An arginine on a strand of the target, a bacterial 3-keto-disaccharide hydrolase domain-containing protein, marked the site for this 126-residue nanobody. All structures were generated by modelling, and the effects on binding were predicted from them rather than measured.

Target sequence: MAWIRFAVHIKSFTRLFSRSLPVTLLAATAIWAASPQLHAAEVAETRSALETDAHGWANILPPADLKGWYRVPVPPTGKLGREQWHLDAAKKVLVCDGDGGHDMLLTEKEYGDAIFHLEFRYTKVEGKTGYNSGAYVRNSKDGAIWHQAQFGDAKDGFLFGQTPAPDGKKRFNLAKQVTDKRVKPAGEWNTLEITARGKVLTLWVNGAVTCQFDECAAEKGHLGLEGEGYRIEFRNLKVKQLK

Starting nanobody: EVQLVESGGGLVQAGDSLRLSCTASGRIFSFYSIAWFRQAPGKEREFVSVIYGGDGDTDYADSVRGRFSISADSAKNTVYLQMNSLKPEDTAVYYCAVVRAYRGVGPDLGKFVDHWGQGTQVTVSS

Predicted starting complex, target first:
Amino acid sequence: MAWIRFAVHIKSFTRLFSRSLPVTLLAATAIWAASPQLHAAEVAETRSALETDAHGWANILPPADLKGWYRVPVPPTGKLGREQWHLDAAKKVLVCDGDGGHDMLLTEKEYGDAIFHLEFRYTKVEGKTGYNSGAYVRNSKDGAIWHQAQFGDAKDGFLFGQTPAPDGKKRFNLAKQVTDKRVKPAGEWNTLEITARGKVLTLWVNGAVTCQFDECAAEKGHLGLEGEGYRIEFRNLKVKQLK
Amino acid sequence: EVQLVESGGGLVQAGDSLRLSCTASGRIFSFYSIAWFRQAPGKEREFVSVIYGGDGDTDYADSVRGRFSISADSAKNTVYLQMNSLKPEDTAVYYCAVVRAYRGVGPDLGKFVDHWGQGTQVTVSS
Repeated sequence: MAWIRFAVHIKSFTRLFSRSLPVTLLAATAIWAASPQLHAAEVAETRSALETDAHGWANILPPADLKGWYRVPVPPTGKLGREQWHLDAAKKVLVCDGDGGHDMLLTEKEYGDAIFHLEFRYTKVEGKTGYNSGAYVRNSKDGAIWHQAQFGDAKDGFLFGQTPAPDGKKRFNLAKQVTDKRVKPAGEWNTLEITARGKVLTLWVNGAVTCQFDECAAEKGHLGLEGEGYRIEFRNLKVKQLK
Repeated sequence: EVQLVESGGGLVQAGDSLRLSCTASGRIFSFYSIAWFRQAPGKEREFVSVIYGGDGDTDYADSVRGRFSISADSAKNTVYLQMNSLKPEDTAVYYCAVVRAYRGVGPDLGKFVDHWGQGTQVTVSS
């Protein structure tokens, strides 16, 4: 059953502590001469890495038979449900129908330092709430080690998962880092990038970094997408390996 | 606004079973963890069990492992704690809790609770 995770949105946190502090941009460029000309949006938004430099990206959208990708159940001890991943070749869109149970669709190839770029859109269903899916980087083959960009329709863009540790694995959930909820409503396209460099995972959603995890102990692993009961479309799946 | 409501507590005899429920009155997002804690009179609140968000893995305090099991029913927005082979030592007020951001496991989860339920009394007579 897809209820092996559930969530509560609570607004009454007494203190939130953001881990995105390495970026001290707010002091930059506040030009007070003719201040009406400075747009707050220009200070708050950045282009995706793909938009900034299109060189060096590989297209990893799977072919119709999904060669190069494979499914893993969540949890690993579970069973795969019906087939739910397919390519709409005419639209160049990978579709998860949402009727095949909780799974991951993982790349067969592993990536180390890299940027994973994707676009996604939930299919809006009248009366349905709580849309949920995610993208993975640095996963183990069976998904027991996993690092997820969570992008449910709660307008969150955060990282959580299980990273290796000396005594096995360590859980993390960085939802409290998010102060700018940038995921758009179901029915709208989103652009998302996860940059993995050394131990640092940086999540960029729709114009801004929303979350950063600096303790990723997996040096490489599989990229992936989450199926969890919701119809969702993905396009422009691309990866840039960093040197 | 979210409220967590526990139910299913009561008076039972040693060896009996009891099933607790924790129902959220607001939206629950599947990426949070739900945990059970308990507090006996005059003692500190202690961890009992958790179902983790993200992967649905579970964990238990050593004192209940093998006797208690935690599960969820997303259609009902509810988490259950099945308590078998109850002992007088299990007598406590049982609380469910939402854990949003955490860095530890098991006993450390109390440091990261975002919201507590009101509690339900379980009394196990000898």

Numbering runs sequentially along each chain and follows no antibody scheme. At the start, that arginine, R171, formed salt bridges with binder D55 and D57 and lay against binder Y52 and Y102. Mutations refer to the binder throughout.

## Trial 1: D55N

With D55N, the binder likely ranked below the starting design, which was retained. In CDR2, D55 had rested against target W146, hydrogen-bonded to W146 and Q162, and paired with R171. The variant could not be placed reliably. Asparagine keeps the size but removes the charge, suggesting that the salt bridge mattered.

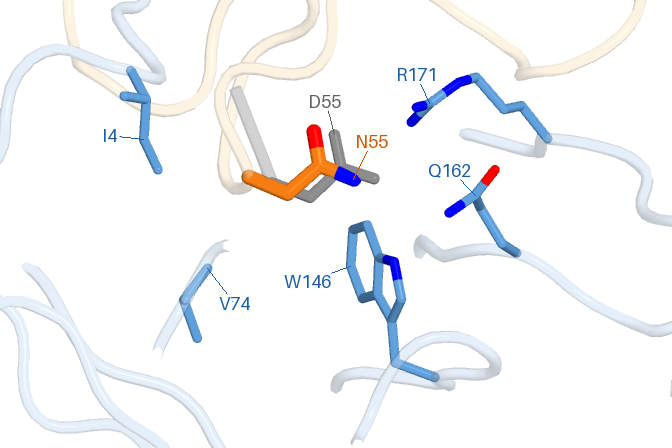
D55N overlaid on the earlier pose near target W146, Q162 and R171, with the old side chain gray, the new one orange and target residues blue. Only one of the repeated predictions is pictured each time, with dashes for its possible hydrogen bonds; a bond that most other predictions lack is treated as absent in the text.

## Trial 2: G53S and G54S

G53S and G54S were evaluated together, and the predicted effect on binding was unfavorable. Both CDR2 glycines had grazed target W146 and F160, with G53 also near R171 and G54 near V74, H102 and E226. No dependable pose emerged. Serine may have crowded this close approach or restricted the loop's backbone.

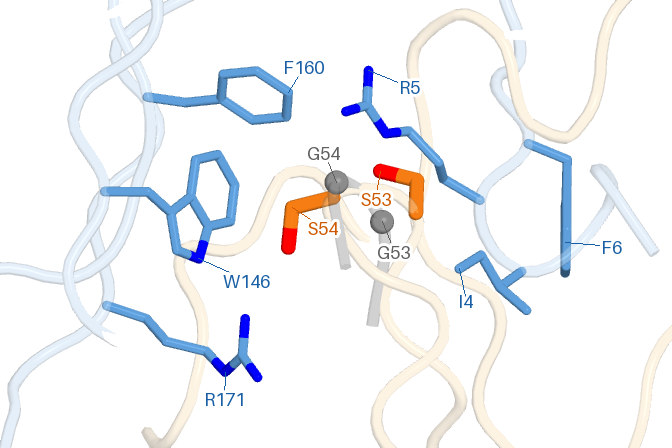
G53S and G54S overlaid on the earlier pose near target W146, F160 and R171.

## Trial 3: S30L and G53V

S30L with G53V was predicted to reduce affinity sharply relative to the starting design. Leucine removed the CDR1 hydroxyl that had hydrogen-bonded to target N132, while valine added branched bulk beside W146, F160 and R171. The binding mode became uncertain, and either mutation could have been responsible.

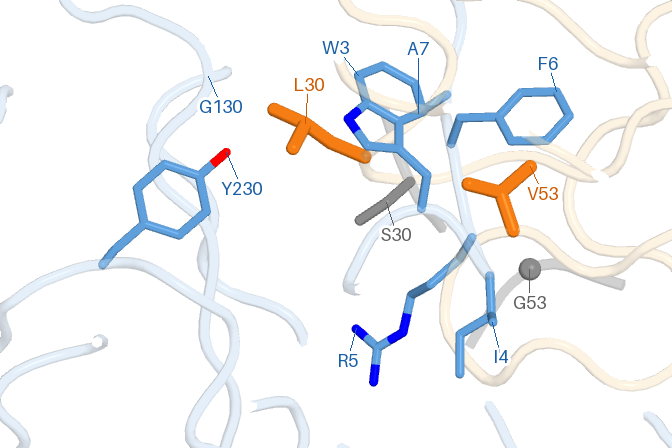
S30L and G53V overlaid on the earlier pose near target I4, F6, G130 and Y230.

## Trial 4: V105S

V105S improved modelled target engagement over the starting design and was carried forward. Neither valine nor serine at this CDR3 position touched the target consistently, so direct contacts did not explain the gain. The pose shifted, which may reflect a change in loop conformation.

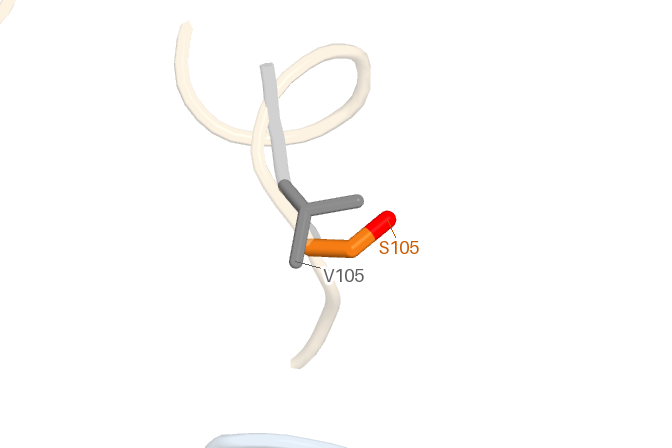
V105S, with no target residue close enough to be drawn.

## Trial 5: F31T and R103I

For the F31T and R103I variant, predicted affinity rose above the best design so far, and both mutations were kept. In CDR1, the smaller threonine preserved phenylalanine's packing against target Q150, F158 and F160, and gained a backbone hydrogen bond to N173. In CDR3, isoleucine exchanged a salt bridge with target E215 for packing against K170 and L174, whose aliphatic portions suit a nonpolar partner. The two contributions could not be separated.

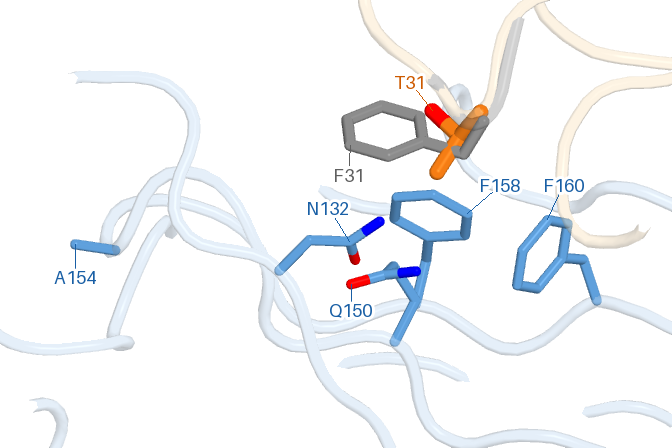
F31T beside target Q150, F158 and F160.

## Trial 6: G104I

With G104I, the binder likely ranked far below the best design so far. G104 in CDR3 had formed a main-chain hydrogen bond with the backbone of target R171, whereas isoleucine only brushed that residue. The pose shifted, and binder T31 lost its packing against target F160. The branched side chain probably hindered the close backbone pairing.

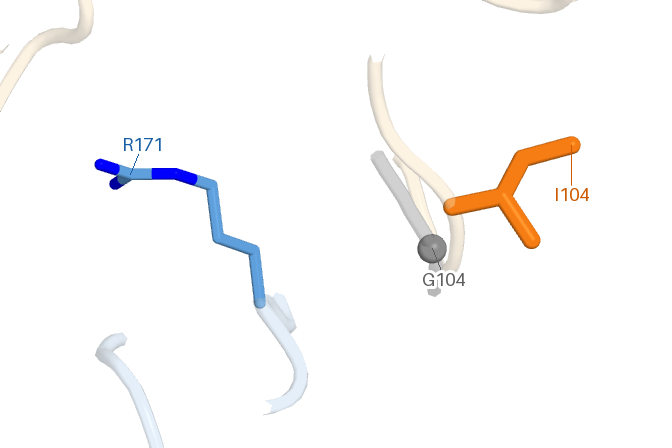
G104I beside target R171.

## Trial 7: G110E

G110E was evaluated next, and its predicted effect on binding was neutral. This CDR3 position had no persistent target contact as either glycine or glutamate, so the added charge apparently found no partner. The mutation was not kept.

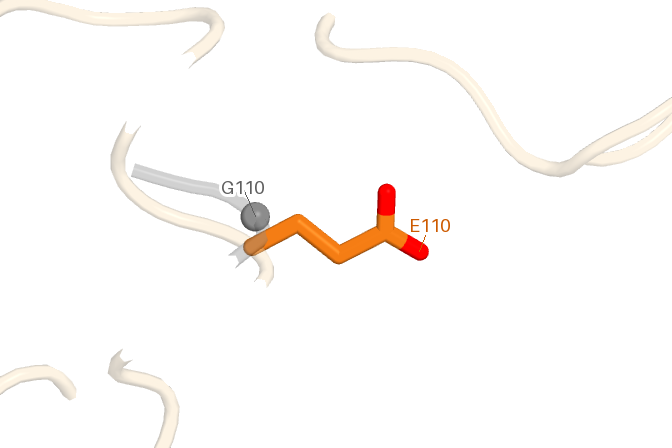
G110E, with no target residue within drawing range.

## Trial 8: G104I and G110E

G104I combined with G110E was predicted to reduce affinity greatly compared with the best design so far. The model gave no reliable placement. The single mutations pointed to G104I as the likely cause, through disruption of the backbone pairing with target R171.

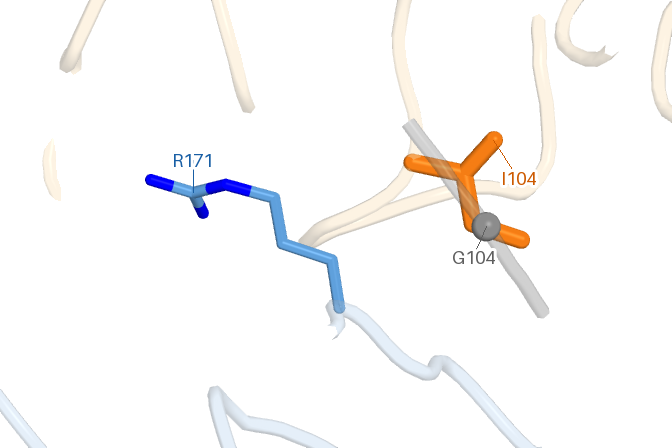
G104I overlaid on the earlier pose beside target R171.

## Trial 9: T31V

T31V left modelled target engagement far below the best design so far. Valine retained the packing against target Q150, F158 and F160 and the backbone hydrogen bond to N173, and binder R27 gained contact with target G130. These contacts did not explain the loss. Valine resembles threonine in shape, so the hydroxyl may have suited this partly polar pocket.

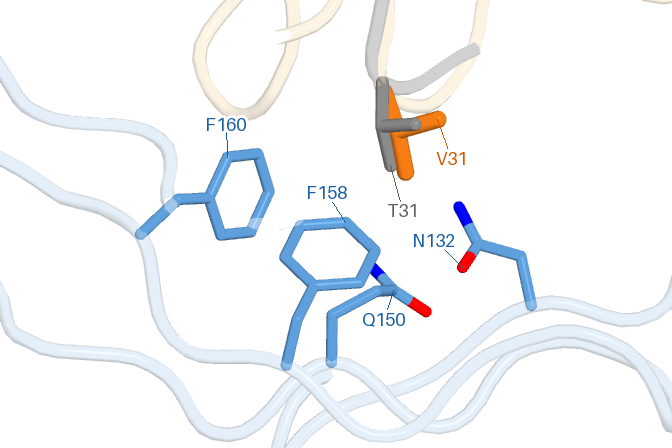
T31V among target N132, Q150, F158 and F160.

## Trial 10: G54I

For the G54I variant, predicted affinity fell far below the best design so far. Glycine had lightly contacted target V74, H102, W146, F160 and E226, and its replacement left the pose unresolved. Together with the earlier serine pair, this suggested little room for a side chain.

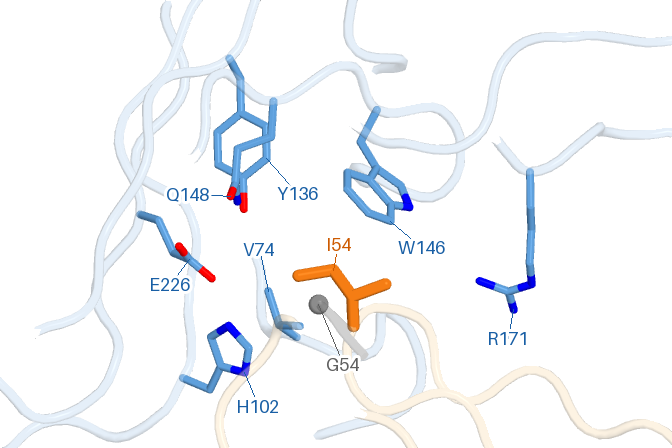
G54I near target V74, H102, W146 and E226.

## Trial 11: Y52W

With Y52W, the binder likely ranked above the best design so far, and the mutation was carried forward. Both aromatic residues lay against target R171 from CDR2, but the broader indole may offer a better surface for an arginine. The pose also shifted, with binder I103 trading contact with target L174 for F172.

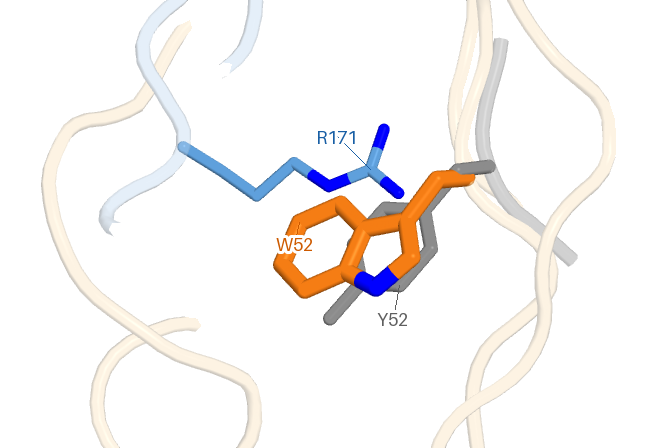
Y52W beside target R171.

## Trial 12: T31F and W52R

T31F and W52R were evaluated together, and the predicted effect on binding was strongly unfavorable. The nanobody adopted a different pose, in which F31 had left the Q150, F158 and F160 pocket for target V209, C211 and Q212, and R52 made no lasting contact. Phenylalanine had fitted the original pocket at the start, so repulsion between R52 and target R171 was a plausible, though untested, cause.

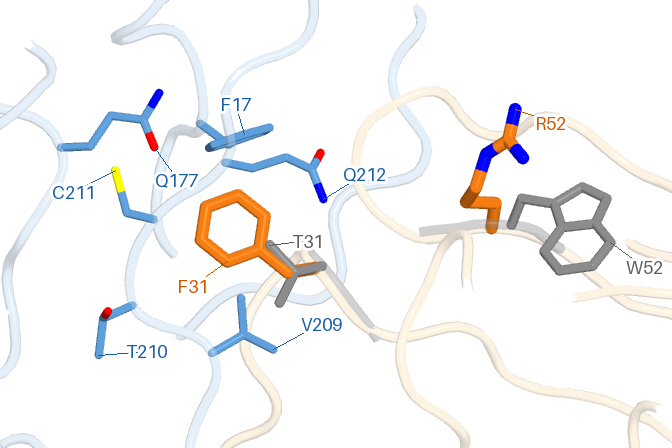
T31F and W52R, with the old binder overlaid on the new pose near target V209, C211 and Q212.

## Trial 13: D55E and Y102H

D55E with Y102H was predicted to reduce affinity severely compared with the best design so far, and no trustworthy pose was found. Glutamate kept the charge but lengthened the side chain fitted against target W146 and R171. In CDR3, histidine shrank a ring that had lain along target R171, F172 and N173. Either change could have disturbed the fit.

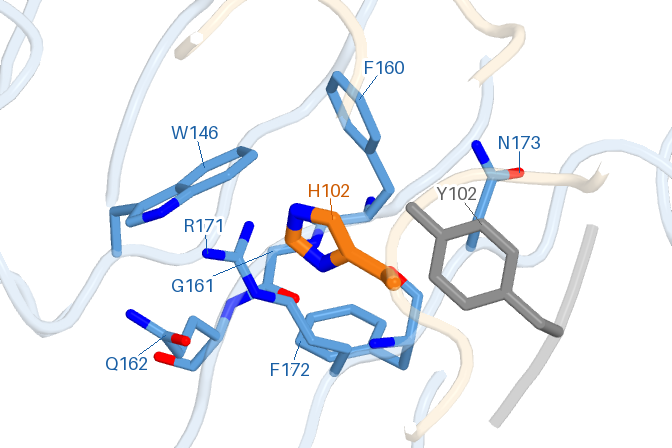
Y102H overlaid on the earlier pose near target R171, F172 and N173.

## Trial 14: G53R

G53R lowered modelled target engagement far below the best design so far. Glycine had skimmed target W146, F160 and R171, while arginine only grazed Q150 and F160 in a shifted pose. Binder S30 lost its hydrogen bond to target N132, and binder T31 lost packing against Q150 and F158. The added bulk apparently displaced CDR1.

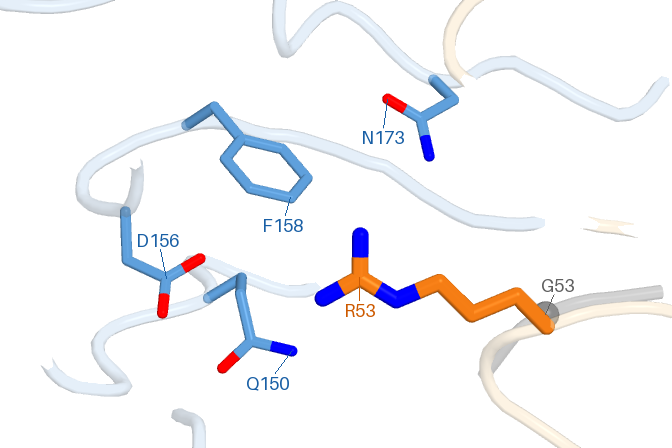
G53R near target Q150, D156, F158 and N173.

## Trial 15: R100N

For the R100N variant, predicted affinity dropped far below the best design so far, and the binding mode was undetermined. R100 in CDR3 had made a backbone hydrogen bond to target N173. That contact alone did not explain the loss, although the long side chain may have supported the loop's shape.

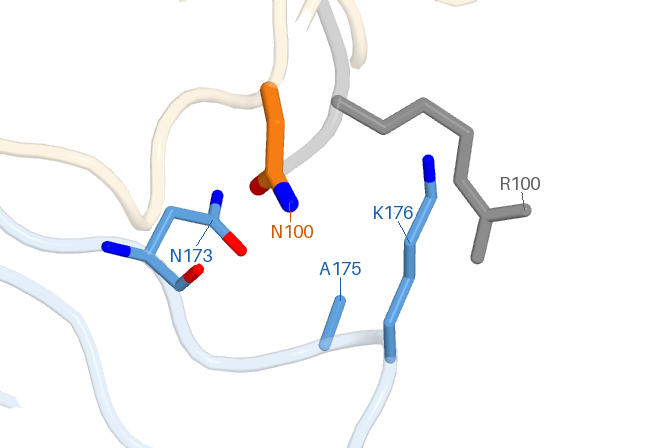
R100N overlaid on the earlier pose near target N173, A175 and K176.

## Trial 16: Y102N

With Y102N, the binder likely ranked far below the best design so far. Tyrosine had covered target R171, F172 and N173 while pairing with N173 backbone to backbone. The variant could not be positioned with confidence, probably because the small amide could not replace the ring's packing surface.

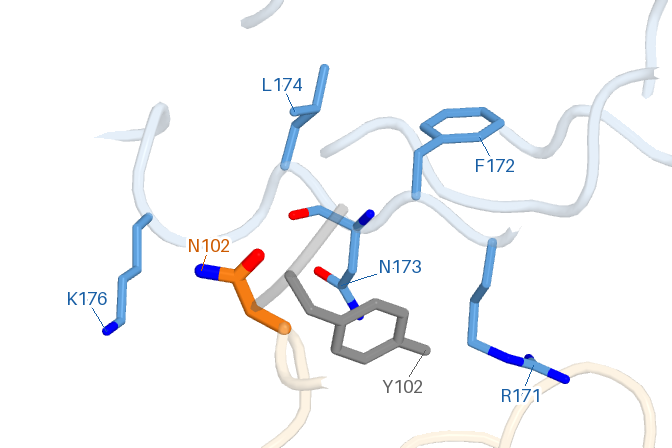
Y102N near target R171, F172 and N173.

## Final design and site preferences

The best design overall carried F31T, Y52W, R103I and V105S. It was predicted to bind far better than the start, with a confidently modelled interface.

Final nanobody: EVQLVESGGGLVQAGDSLRLSCTASGRIFSTYSIAWFRQAPGKEREFVSVIWGGDGDTDYADSVRGRFSISADSAKNTVYLQMNSLKPEDTAVYYCAVVRAYIGSGPDLGKFVDHWGQGTQVTVSS

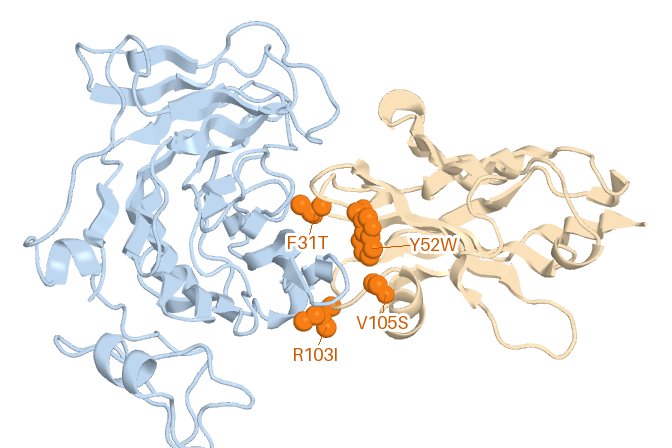
The final complex, with the target pale blue, the binder pale orange and side chains that differ from the start as orange spheres.

The predictions favored surrounding target R171 with acidic and aromatic binder residues: aspartate at 55, alongside D57, tryptophan at 52 and tyrosine at 102. CDR3 followed the target strand from K170 to N173, with arginine preferred at 100, isoleucine packing at 103 and glycine allowing backbone pairing at 104. Serine was favored over valine at 105, despite lacking a steady contact. In CDR1, threonine at 31 suited the target's Q150, F158 and F160 pocket, while S30 hydrogen-bonded to target N132 and E228.

The predictions argued against adding bulk at binder glycines 53, 54 and 104, neutralizing D55, replacing T31 with valine, or shortening R100 or Y102 to asparagine.